# Fitting an antibody to a nucleotidyltransferase domain

The surface in question is a patch of helix, strand and loop, mixing charged and greasy side chains, on a nucleotidyltransferase domain-containing protein from Desulfovibrionales. The binder is an antibody Fv. Every structure and binding change here is a model's prediction, not a laboratory observation.

Target: MDTQEALALARDYVYRVKQILDYDSAYLFGSYAAGHQDQYSDVDIGIIVSETDENYLNLMKNLYRIRRELDVRIEPHLYIQGHDPLDFAEYVVKSGIRL

Starting design: VH: EVQLVQSGAEVKKPGASVKVSCKASGYTSKYGYTYWVRQAPGQGLEWIGEIATGDGSTNFNEKFKSRATLTVDTSTSTAYLELSSLRSEDTAVYYCARGLYLAYWGQGTLVTVSS VL: DIQMTQSPSSLSASVGDRVTITCKASQNIYKYLAWFQQKPGKAPKGLIYSASSLQSGVPSRFSGSGSGTDFTLTISSLQPEDFATYYCQQDETIPWTFGQGTKVEIK

Structure prediction before any mutation:
């Protein structure tokens, strides 16, 4: 799978996610975004949401359910604005491809 | 909480170089970026470029790319902007910023270029 | 480079007024627009990102809307501490570019 195919898959994923989660933005990042993928690479998708009182683990369960329904190579990463320890969400936004 | 402390004001002549420092305190991260933005007196904001803390990779506004150098010293948590071949129109307050959506800003460093 | 045009360049309003500032991009930036507040002698402060998402700690009287090329910052009930200059900024593509600013003066 090349970067263009990964983009198409990632866009389908976040469209489905948008039906259950009003996220601010989403990004394809990691090896597929950088063009360094191999046959074992995950399709890393970062999803950024505003501050919320929803349970983080429940949100992740839904993201993994949609992943299983679509493609198990997808690896979802959920980031809540204001809760970015280690600046990893910043890295995702800066290095990723916007979906 | 992150605090960004910048070096003091500079007065330079045209053709000289200036190096502005930006020291971060509160935490250290290999994933973060340091952004540089300037503001000429009475004017708006202009993005200069950015540098990744982890690997030192950079992106520049093409306007500055030939004259600007960005570096980081992870041992001191300090980022640097060096701007060479200064002109009078480079007179501005130079800001560093960090965090997602420019969450944290330094206090600014006034650089005055005059003959 | 994407040019960002704000209007008005300045305005005066009374405490409690609804204030609206507009920002137009020279090409489609989707929703990748931020708003900043800057008080004299201070660094800018982020208010809104991704057109309508509120930065942490920003009062709810601030809101953003728009997509594509036309964007709006609204202050629903102006407070004395809202005297400042406001900038829009696109982060769709480098170089990131800012509007020329809108100065808001309290009557």
């Amino acid at each position: 799978m090349d970067t263009q195919e990964a983009l198409a898959l990632a866009r389908d994923y976040v469209y489905r996610v948008k039906q259950i989660l009003d996220y601010d933005s989403a990004y394809l990042f990691g090896s597929y975004a950088a063009g360094h993928q191999d046959q074992y690479s995950d399709v890393d998708i970062g999803i950024i949401v505003s501050e919320t009182d929803e349970n983080y683990l429940n949100l992740m369960k839904n993201l993994y359910r949609i992943r299983r329904e679509l493609d198990v190579r997808i690896e979802p990463h959920l980031y809540i604005q204001g809760h970015d320890p280690l600046d990893f969400a910043e890295y995702v936004v800066k290095s990723g491809i916007r979906l | 909480e992150v605090q960004l402390v910048q070096s003091g004001a500079e007065v330079k002549k045209p053709g000289a170089s200036v190096k502005v420092s930006c020291k971060a305190s509160g935490y250290t991260s290999k994933y973060g970026y340091t952004y540089w933005v300037r503001q000429a007196p009475g004017q708006g904001l202009e993005w200069i470029g950015e540098i990744a803390t982890g690997d030192g990779s950079t992106n520049f506004n093409e306007k500055f790319k030939s004259r600007a150098t960005l570096t980081v010293d992870t041992s001191t948590s300090t980022a640097y902007l060096e701007l060479s071949s200064l002109r009078s129109e480079d007179t501005a307050v130079y800001y560093c910023a960090r965090g997602l959506y420019l969450a944290y800003w330094g206090q600014g460093t006034l650089v005055t270029v005059s003959s | 480079d994407i040019q960002m045009t704000q209007s008005p360049s300045s305005l005066s309003a009374s405490v409690g007024d609804r204030v609206t500032i507009t920002c137009k991009a020279s090409q489609n930036i989707y929703k990748y627009l931020a708003w900043f507040q800057q008080k004299p002698g201070k660094a800018p402060k982020g208010l809104i990102y991704s057109a309508s998402s509120l930065q942490s700690g920003v009062p709810s009287r601030f809101s953003g809307s728009g997509s594509g090329t036309d964007f709006t910052l609204t202050i629903s009930s102006l407070q004395p501490e809202d005297f400042a200059t406001y900038y829009c900024q696109q982060d769709e593509t480098i170089p990131w570019t800012f509007g020329q600013g809108t100065k808001v003066e309290i009557k």

Numbering is sequential along each chain. Binder residues are marked heavy or light, and all others belong to the target. Each design modifies the incumbent, the best so far, beginning with a starting design that the model cannot place confidently.

## 1. Heavy CDR1 and light CDR2

What happens with heavy p.Tyr33Phe and p.Tyr35Glu, plus light p.Tyr49Ser and p.Ser53Gly? The design is predicted to bind worse than the start. It sheds hydroxyls and aromatic bulk and adds an acid, but neither version docks convincingly, so contacts cannot explain the result.

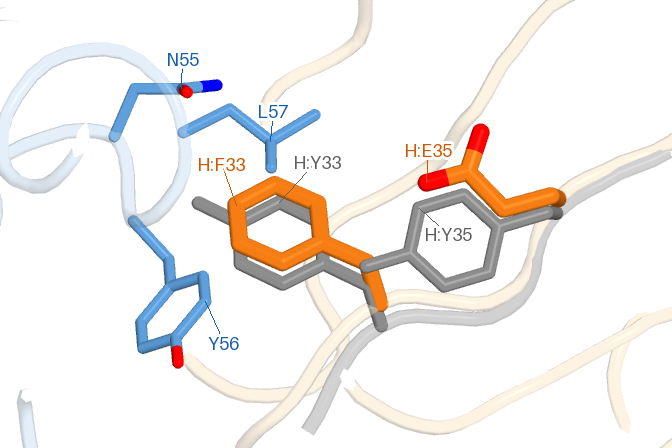
Heavy p.Tyr33Phe and p.Tyr35Glu are overlaid near target Asn55, Tyr56 and Leu57, with old side chains gray, new ones orange and target residues blue. Only one of the repeated predictions is pictured each time, with dashes for its possible hydrogen bonds; a bond that most other predictions lack is treated as absent in the text.

## 2. Tryptophan and acids

How do heavy p.Tyr31Trp and p.Gly32Asp fare with light p.Ser50Glu? They underperform the start in silico. Heavy CDR1 gains bulk and both chains gain negative charge, but the placement is still too uncertain to suggest why.

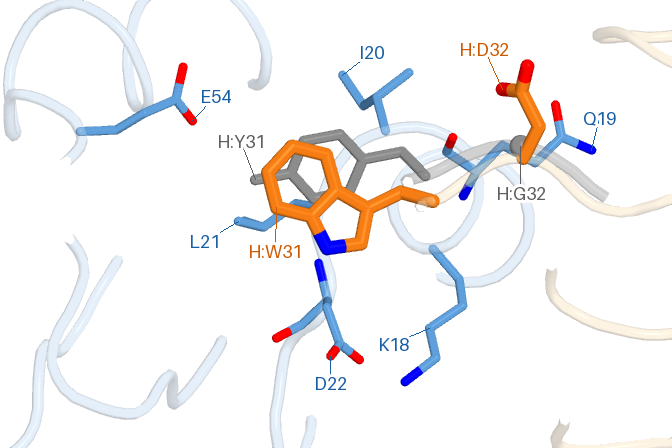
Heavy p.Tyr31Trp and p.Gly32Asp are overlaid near target Lys18 to Asp22 and Glu54.

## 3. Light CDR1 and CDR3

What about light p.Tyr32Lys, p.Asp91Ser and p.Trp96Tyr? This is another poorer predicted binder. The loops become more positive and less aromatic without finding a reliable pose, and the start remains the incumbent.

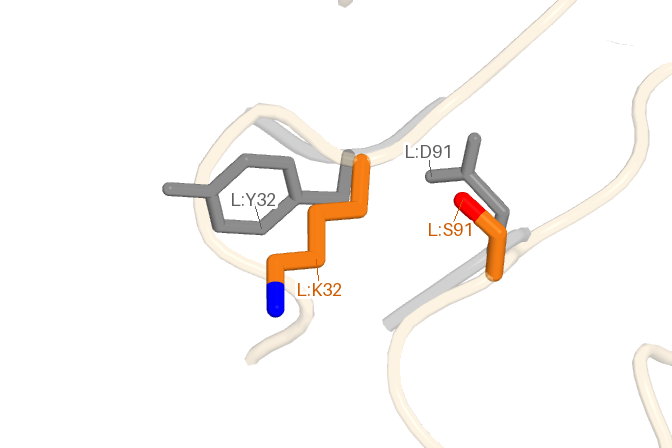
Light p.Tyr32Lys and p.Asp91Ser are overlaid, with no target residue close enough to draw.

## 4. The glycines of heavy CDR2

What follows from heavy p.Gly54Phe and p.Gly56Leu with light p.Tyr32Arg and p.Thr93Ser? The design is predicted to bind better and becomes the incumbent.

A credible pose appears. Heavy Phe54 rests against Tyr91 on the target helix, offering a ring where glycine had no side chain. Light Arg32 hydrogen-bonds to target Tyr27 and lies against Arg98 despite their shared charge. Heavy Leu56 and light Ser93 make no lasting contact, so the ring and the arginine are the likelier contributors, though neither is tested alone.

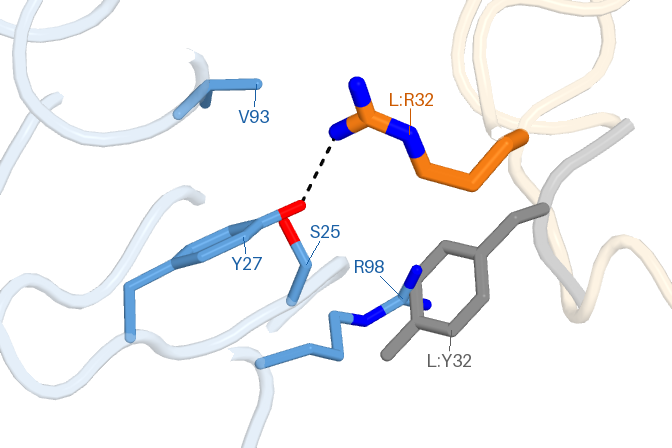
Light p.Tyr32Arg is shown with target Ser25, Tyr27, Val93 and Arg98.

## 5. Aliphatic side chains and an amide

Where do heavy p.Lys30Ile and p.Thr53Leu take us, together with light p.Tyr49Asn? They are expected to enhance affinity, and all are kept.

Heavy Lys30 only grazed Leu86, whereas isoleucine nestles against it and the two backbones hydrogen-bond. A greasy partner plausibly suits this loop leucine. In the framework, light Asn49 replaces tyrosine's packing on Gln81 with a hydrogen bond. Heavy position 53 still has no steady partner, and heavy Tyr27 leaves Pro85.

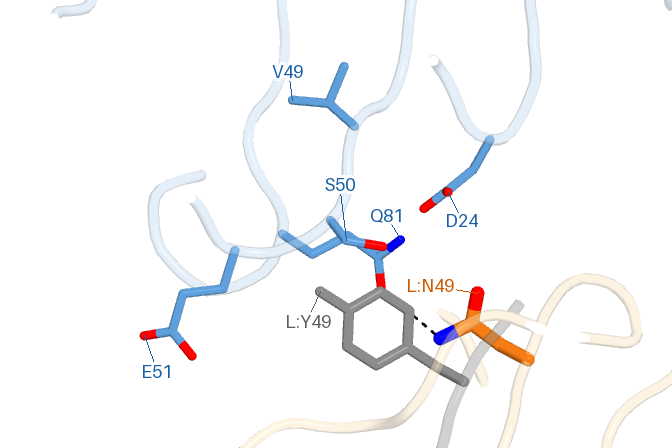
Light p.Tyr49Asn is shown with target Asp24, Ser50, Glu51 and Gln81.

## 6. Polar swaps and a methionine

What do heavy p.Tyr27Asn and p.Ser29Asp do alongside light p.Arg32Ser and p.Ile94Met? The result is a much poorer predicted binder, with no dependable pose.

In the incumbent, heavy Tyr27 and Ser29 hydrogen-bond to Asp87, which an incoming aspartate would probably repel. Serine at light 32 also lacks arginine's reach toward target Tyr27, while light Ile94 merely brushed Lys94. Any of these swaps may share the blame.

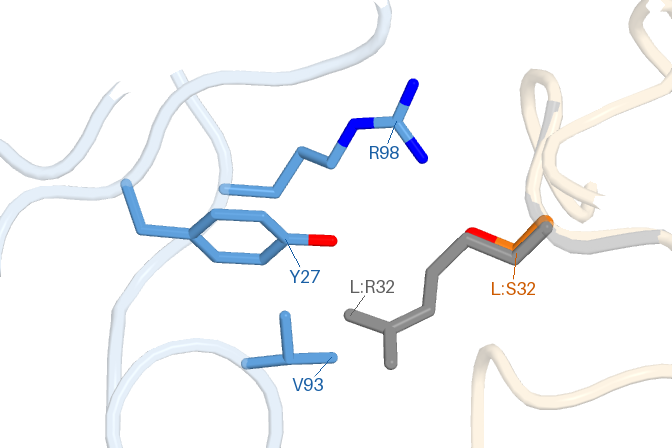
Light p.Arg32Ser is overlaid on the incumbent's pose beside target Tyr27, Val93 and Arg98.

## 7. Rings and arginines

How does the incumbent compare with a design carrying heavy p.Gly32Ser and light p.Arg32Phe, p.Asn49Tyr and p.Ser53Arg? The newcomer is predicted to bind worse.

Its new contacts look attractive. Light Arg53 turns serine's hydrogen bond with Asp24 into a salt bridge, light Tyr49 lies on Gln81, and heavy Ser32 bonds to Asp87. Light Phe32 packs against Ser25 and Arg98 but cannot hydrogen-bond to target Tyr27. Meanwhile heavy Tyr27 and Ser29 lose their bonds to Asp87, and heavy Ile30 its backbone bond to Leu86. These losses may outweigh the gains.

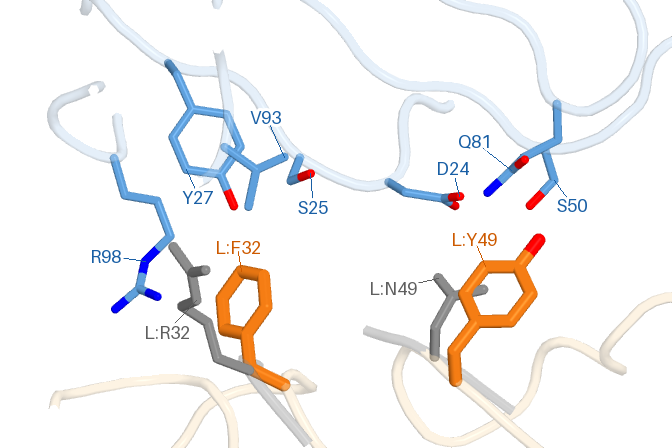
Light p.Arg32Phe and p.Asn49Tyr are shown with target Ser25, Tyr27, Gln81 and Arg98.

## 8. CDR1 on both chains

What if we make only heavy p.Ser29Asp and light p.Arg32Tyr? The pair is predicted to be strongly deleterious, and the pose becomes unreliable.

As in design 6, an acid replaces a hydrogen-bond donor to Asp87, and the arginine reaching target Tyr27 disappears. Repulsion is a reasonable inference, but both designs alter both positions, so we cannot separate the effects.

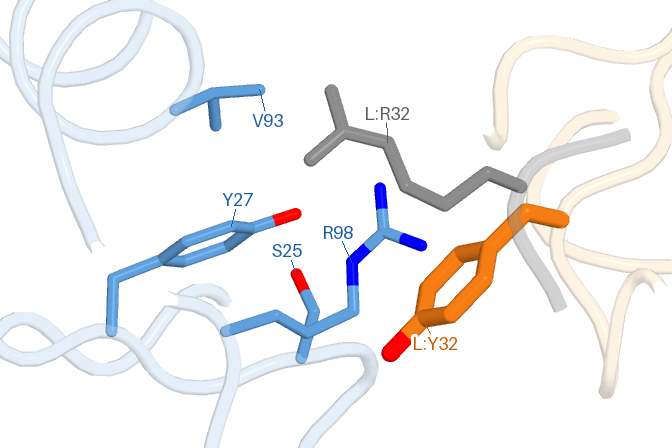
Light p.Arg32Tyr is shown with target Ser25, Tyr27, Val93 and Arg98.

## 9. An acid and amides

How do heavy p.Tyr35Asp and p.Gly99Asn perform with light p.Asn49Gln? They underperform badly in silico, leaving no trustworthy placement.

Heavy Tyr35 had packed on and hydrogen-bonded to Glu90, so aspartate would put a like charge where a partner used to be. Asparagine may crowd heavy position 99, where glycine skimmed the same glutamate. The longer amide at light 49 could also disturb the bond to Gln81.

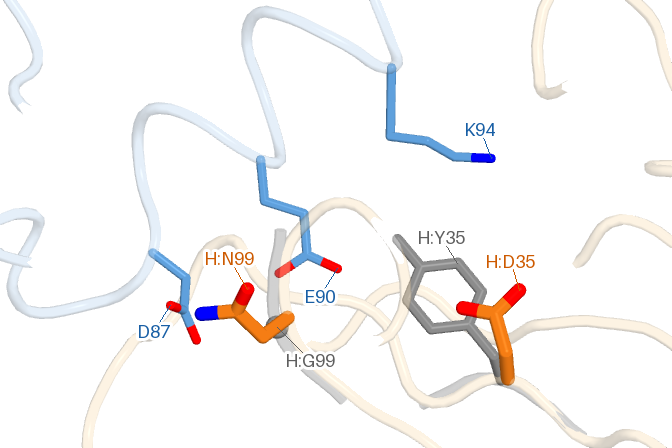
Heavy p.Tyr35Asp and p.Gly99Asn are overlaid on the incumbent's pose beside target Asp87, Glu90 and Lys94.

## 10. Heavy CDR1 and light CDR3

What comes of heavy p.Thr28Ile with light p.Ile94Tyr? The combination is expected to reduce affinity.

Light Tyr94 hydrogen-bonds to Lys94, which isoleucine hardly reached. However, heavy Ile28 loses threonine's contact with Leu86, and heavy Tyr27 and Ser29 no longer bond to Asp87. New packing nearby apparently fails to compensate for the rearranged loop.

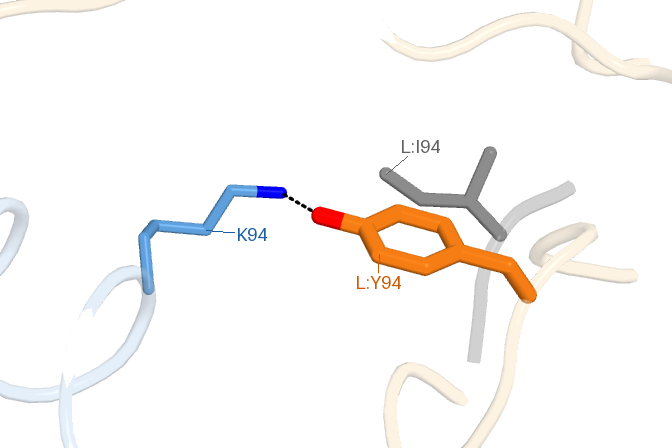
Light p.Ile94Tyr is shown with target Lys94.

## 11. Tyrosines in heavy CDR1

What is the effect of heavy p.Tyr27Phe and p.Tyr33Thr? The design is predicted to bind far worse and cannot be placed with confidence.

Phenylalanine lacks the hydroxyl that heavy Tyr27 can offer Asp87. Threonine is probably too small to replace heavy Tyr33, whose ring lay across Glu90 and Lys94. The carbon stems of such charged residues make useful packing surfaces.

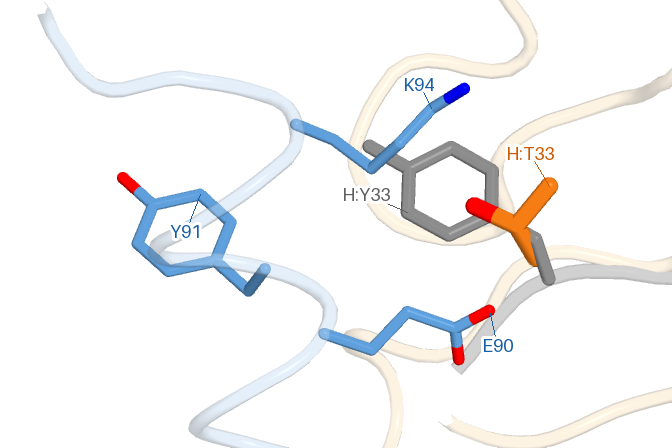
Heavy p.Tyr33Thr is shown with target Glu90, Tyr91 and Lys94.

## 12. CDR3 on both chains

And heavy p.Ala103Arg with light p.Trp96Gln? This design outperforms the incumbent in silico and replaces it.

The direct contacts explain little. Heavy Arg103 just brushes Gly82, where alanine had no steady contact, and light Gln96 gives up tryptophan's packing on Lys94. The benefit may be indirect: light Ser50 now meets Asp24 and hydrogen-bonds to Gln81, while heavy Tyr31 trades packing on Leu86 for Tyr91.

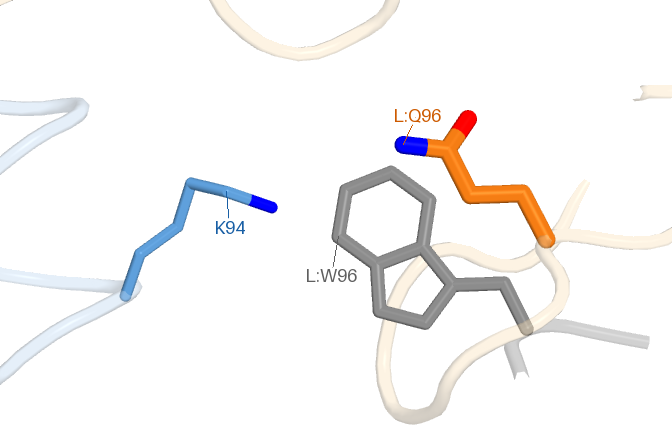
Light p.Trp96Gln is shown with target Lys94.

## 13. Size and charge

What should we expect from heavy p.Ile30Leu, p.Leu100Ala and p.Arg103Phe with light p.Glu92Arg? Together they are predicted to be highly deleterious, and no convincing pose survives.

Light Glu92 had formed a salt bridge with Arg98, so reversing its charge likely turns attraction into repulsion. Alanine would leave a gap where heavy Leu100 covered Glu90 and Val93. The swaps facing Leu86 and Gly82 may add to the cost.

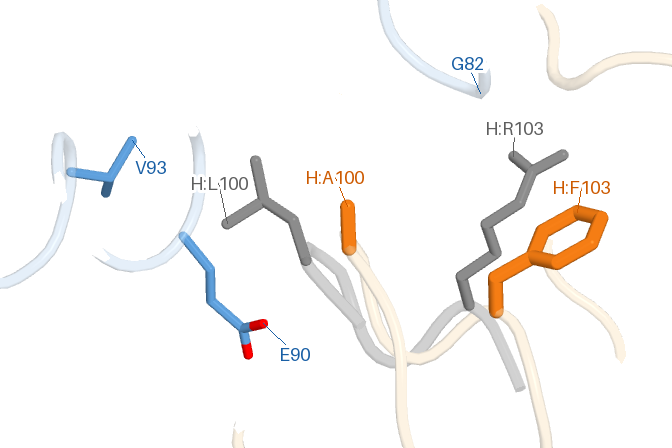
Heavy p.Leu100Ala and p.Arg103Phe are overlaid on the incumbent's pose beside target Gly82, Glu90 and Val93.

## 14. Across the heavy loops

How do heavy p.Ser29Thr, p.Tyr31Lys, p.Phe54Ile and p.Gly99Phe add up? They are predicted to be roughly neutral, so the incumbent stays.

The pose shifts. Heavy Thr29 loses serine's bond to Asp87, heavy Ile54 leaves Tyr91, and heavy Lys31 keeps Tyr91 but drops tyrosine's contacts with Leu86 and Phe88. In exchange, heavy Phe99 covers Leu86 and Asp87, heavy Leu100 makes a backbone hydrogen bond to Asp87, and light Lys31 forms a salt bridge with Asp24. Gains and losses seem to cancel.

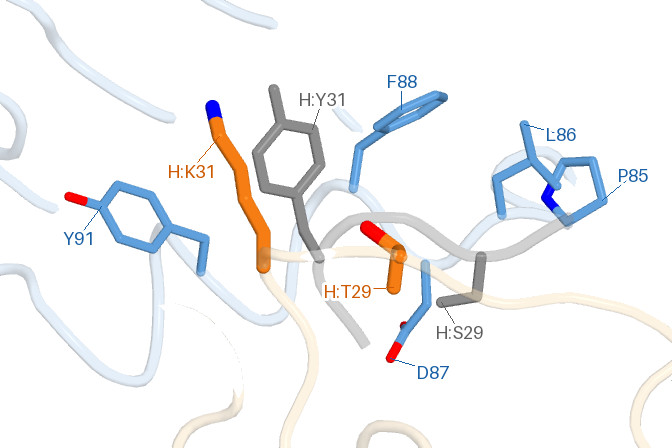
Heavy p.Tyr31Lys and p.Ser29Thr are shown with target Leu86, Asp87, Phe88 and Tyr91.

## 15. Phenylalanines and a glutamate

What about heavy p.Tyr31Phe and p.Leu100Glu with light p.Asn49Phe? They are expected to reduce affinity sharply, and the docking becomes uncertain.

Heavy Glu100 is a natural suspect, since it would bring negative charge to where leucine packed on Glu90 and Val93. Light Phe49 also cannot keep asparagine's bond to Gln81. Heavy Phe31 retains a ring for Phe88 and Tyr91, but its own effect is unknown.

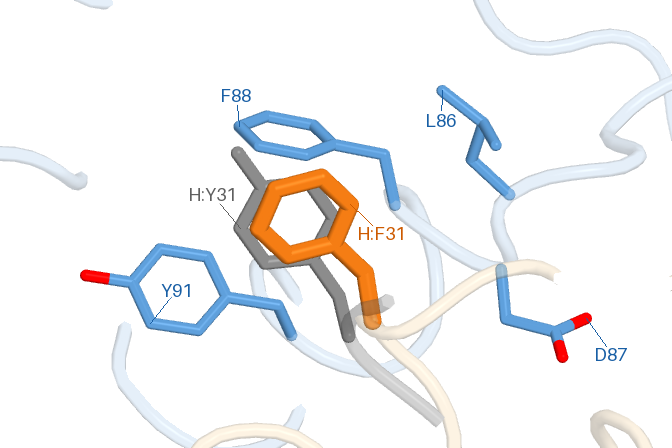
Heavy p.Tyr31Phe is overlaid on the incumbent's pose beside target Leu86, Asp87, Phe88 and Tyr91.

## 16. Side chains of similar shape

What results from heavy p.Ile30Thr and p.Tyr33Phe with light p.Arg32Lys? We get a poorer predicted binder.

Heavy Phe33 preserves the packing on Glu90 and Lys94, so the cause probably lies elsewhere. Heavy Thr30 scarcely reaches Leu86 and loses the backbone bond. Light Lys32 rests on target Tyr27 and avoids arginine's close approach to Arg98, yet light Glu92 loses its salt bridge to Arg98 and light Ser50 its bond to Gln81.

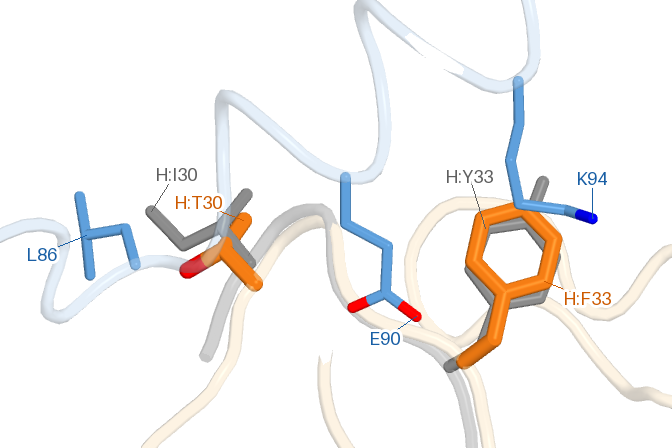
Heavy p.Tyr33Phe and p.Ile30Thr are shown with target Leu86, Glu90 and Lys94.

## 17. Framework and neighboring loops

Where does heavy p.Thr34Val lead, combined with light p.Asn49Tyr, p.Gln55Arg and p.Asp91Ser? The design is a better predicted binder and becomes the incumbent.

Light Tyr49 gives up asparagine's bond to Gln81 but packs on Gln81 and target Ser50 and hydrogen-bonds to the Glu51 backbone. Light Ser53 loses its bond to Asp24. The other swapped positions make no steady contact before or after. Tyrosine here also appears in design 7, without the Glu51 bond, so its value may depend on its surroundings.

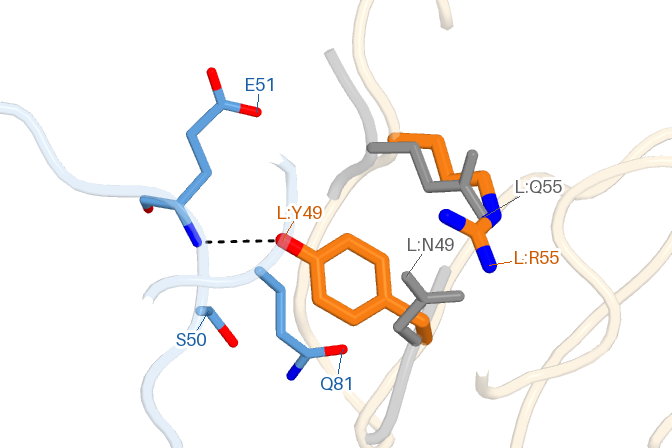
Light p.Asn49Tyr and p.Gln55Arg are shown with target Ser50, Glu51 and Gln81.

## What this target asks of a binder

Design 17 is the overall best, accumulating the swaps of designs 4, 5, 12 and 17, with light 49 returned to tyrosine. It is predicted to bind far better than the start, although confidence in its interface is only moderate.

Final design: VH: EVQLVQSGAEVKKPGASVKVSCKASGYTSIYGYVYWVRQAPGQGLEWIGEIALFDLSTNFNEKFKSRATLTVDTSTSTAYLELSSLRSEDTAVYYCARGLYLRYWGQGTLVTVSS VL: DIQMTQSPSSLSASVGDRVTITCKASQNIYKRLAWFQQKPGKAPKGLIYSASSLRSGVPSRFSGSGSGTDFTLTISSLQPEDFATYYCQQSESIPQTFGQGTKVEIK

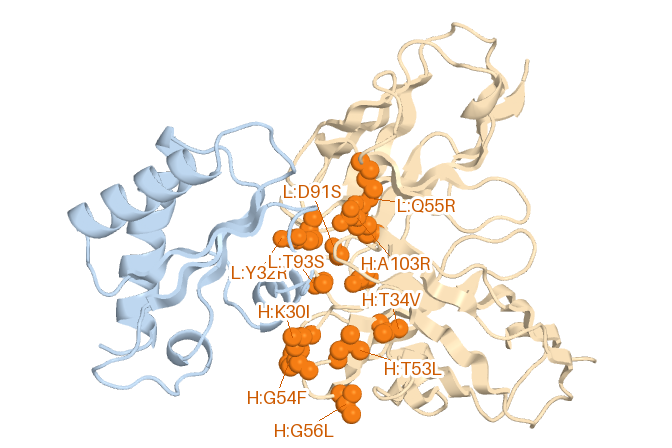
The final complex shows the target in pale blue and the binder in pale orange, with side chains that differ from the start as orange spheres.

On the heavy chain, the predictions favor a small hydrogen-bond donor at 29 for Asp87 and a hydrophobic side chain at 30 for Leu86, with the backbones of 30 and 31 bonding to that leucine. They favor rings at 31 and 54 against Tyr91, a ring at 33 across Glu90 and Lys94, and Tyr35 and Leu100 against Glu90. Heavy Glu50 supplies a salt bridge to Lys94.

On the light chain, they favor Arg32 hydrogen-bonding to target Ser25 and Tyr27, with light Tyr30 and Glu92 meeting Arg98. Light Tyr49, Ser50 and Ser53 offer hydroxyls to the polar patch around target Asp24, Ser50, Glu51 and Gln81.

The predictions disfavor acids at heavy 29, 35 and 100, which face Asp87 or Glu90, as well as a positive charge at light 92, small side chains at heavy 33 and 100, and replacing light Arg32. Because the swaps always come in groups, each preference remains an inference.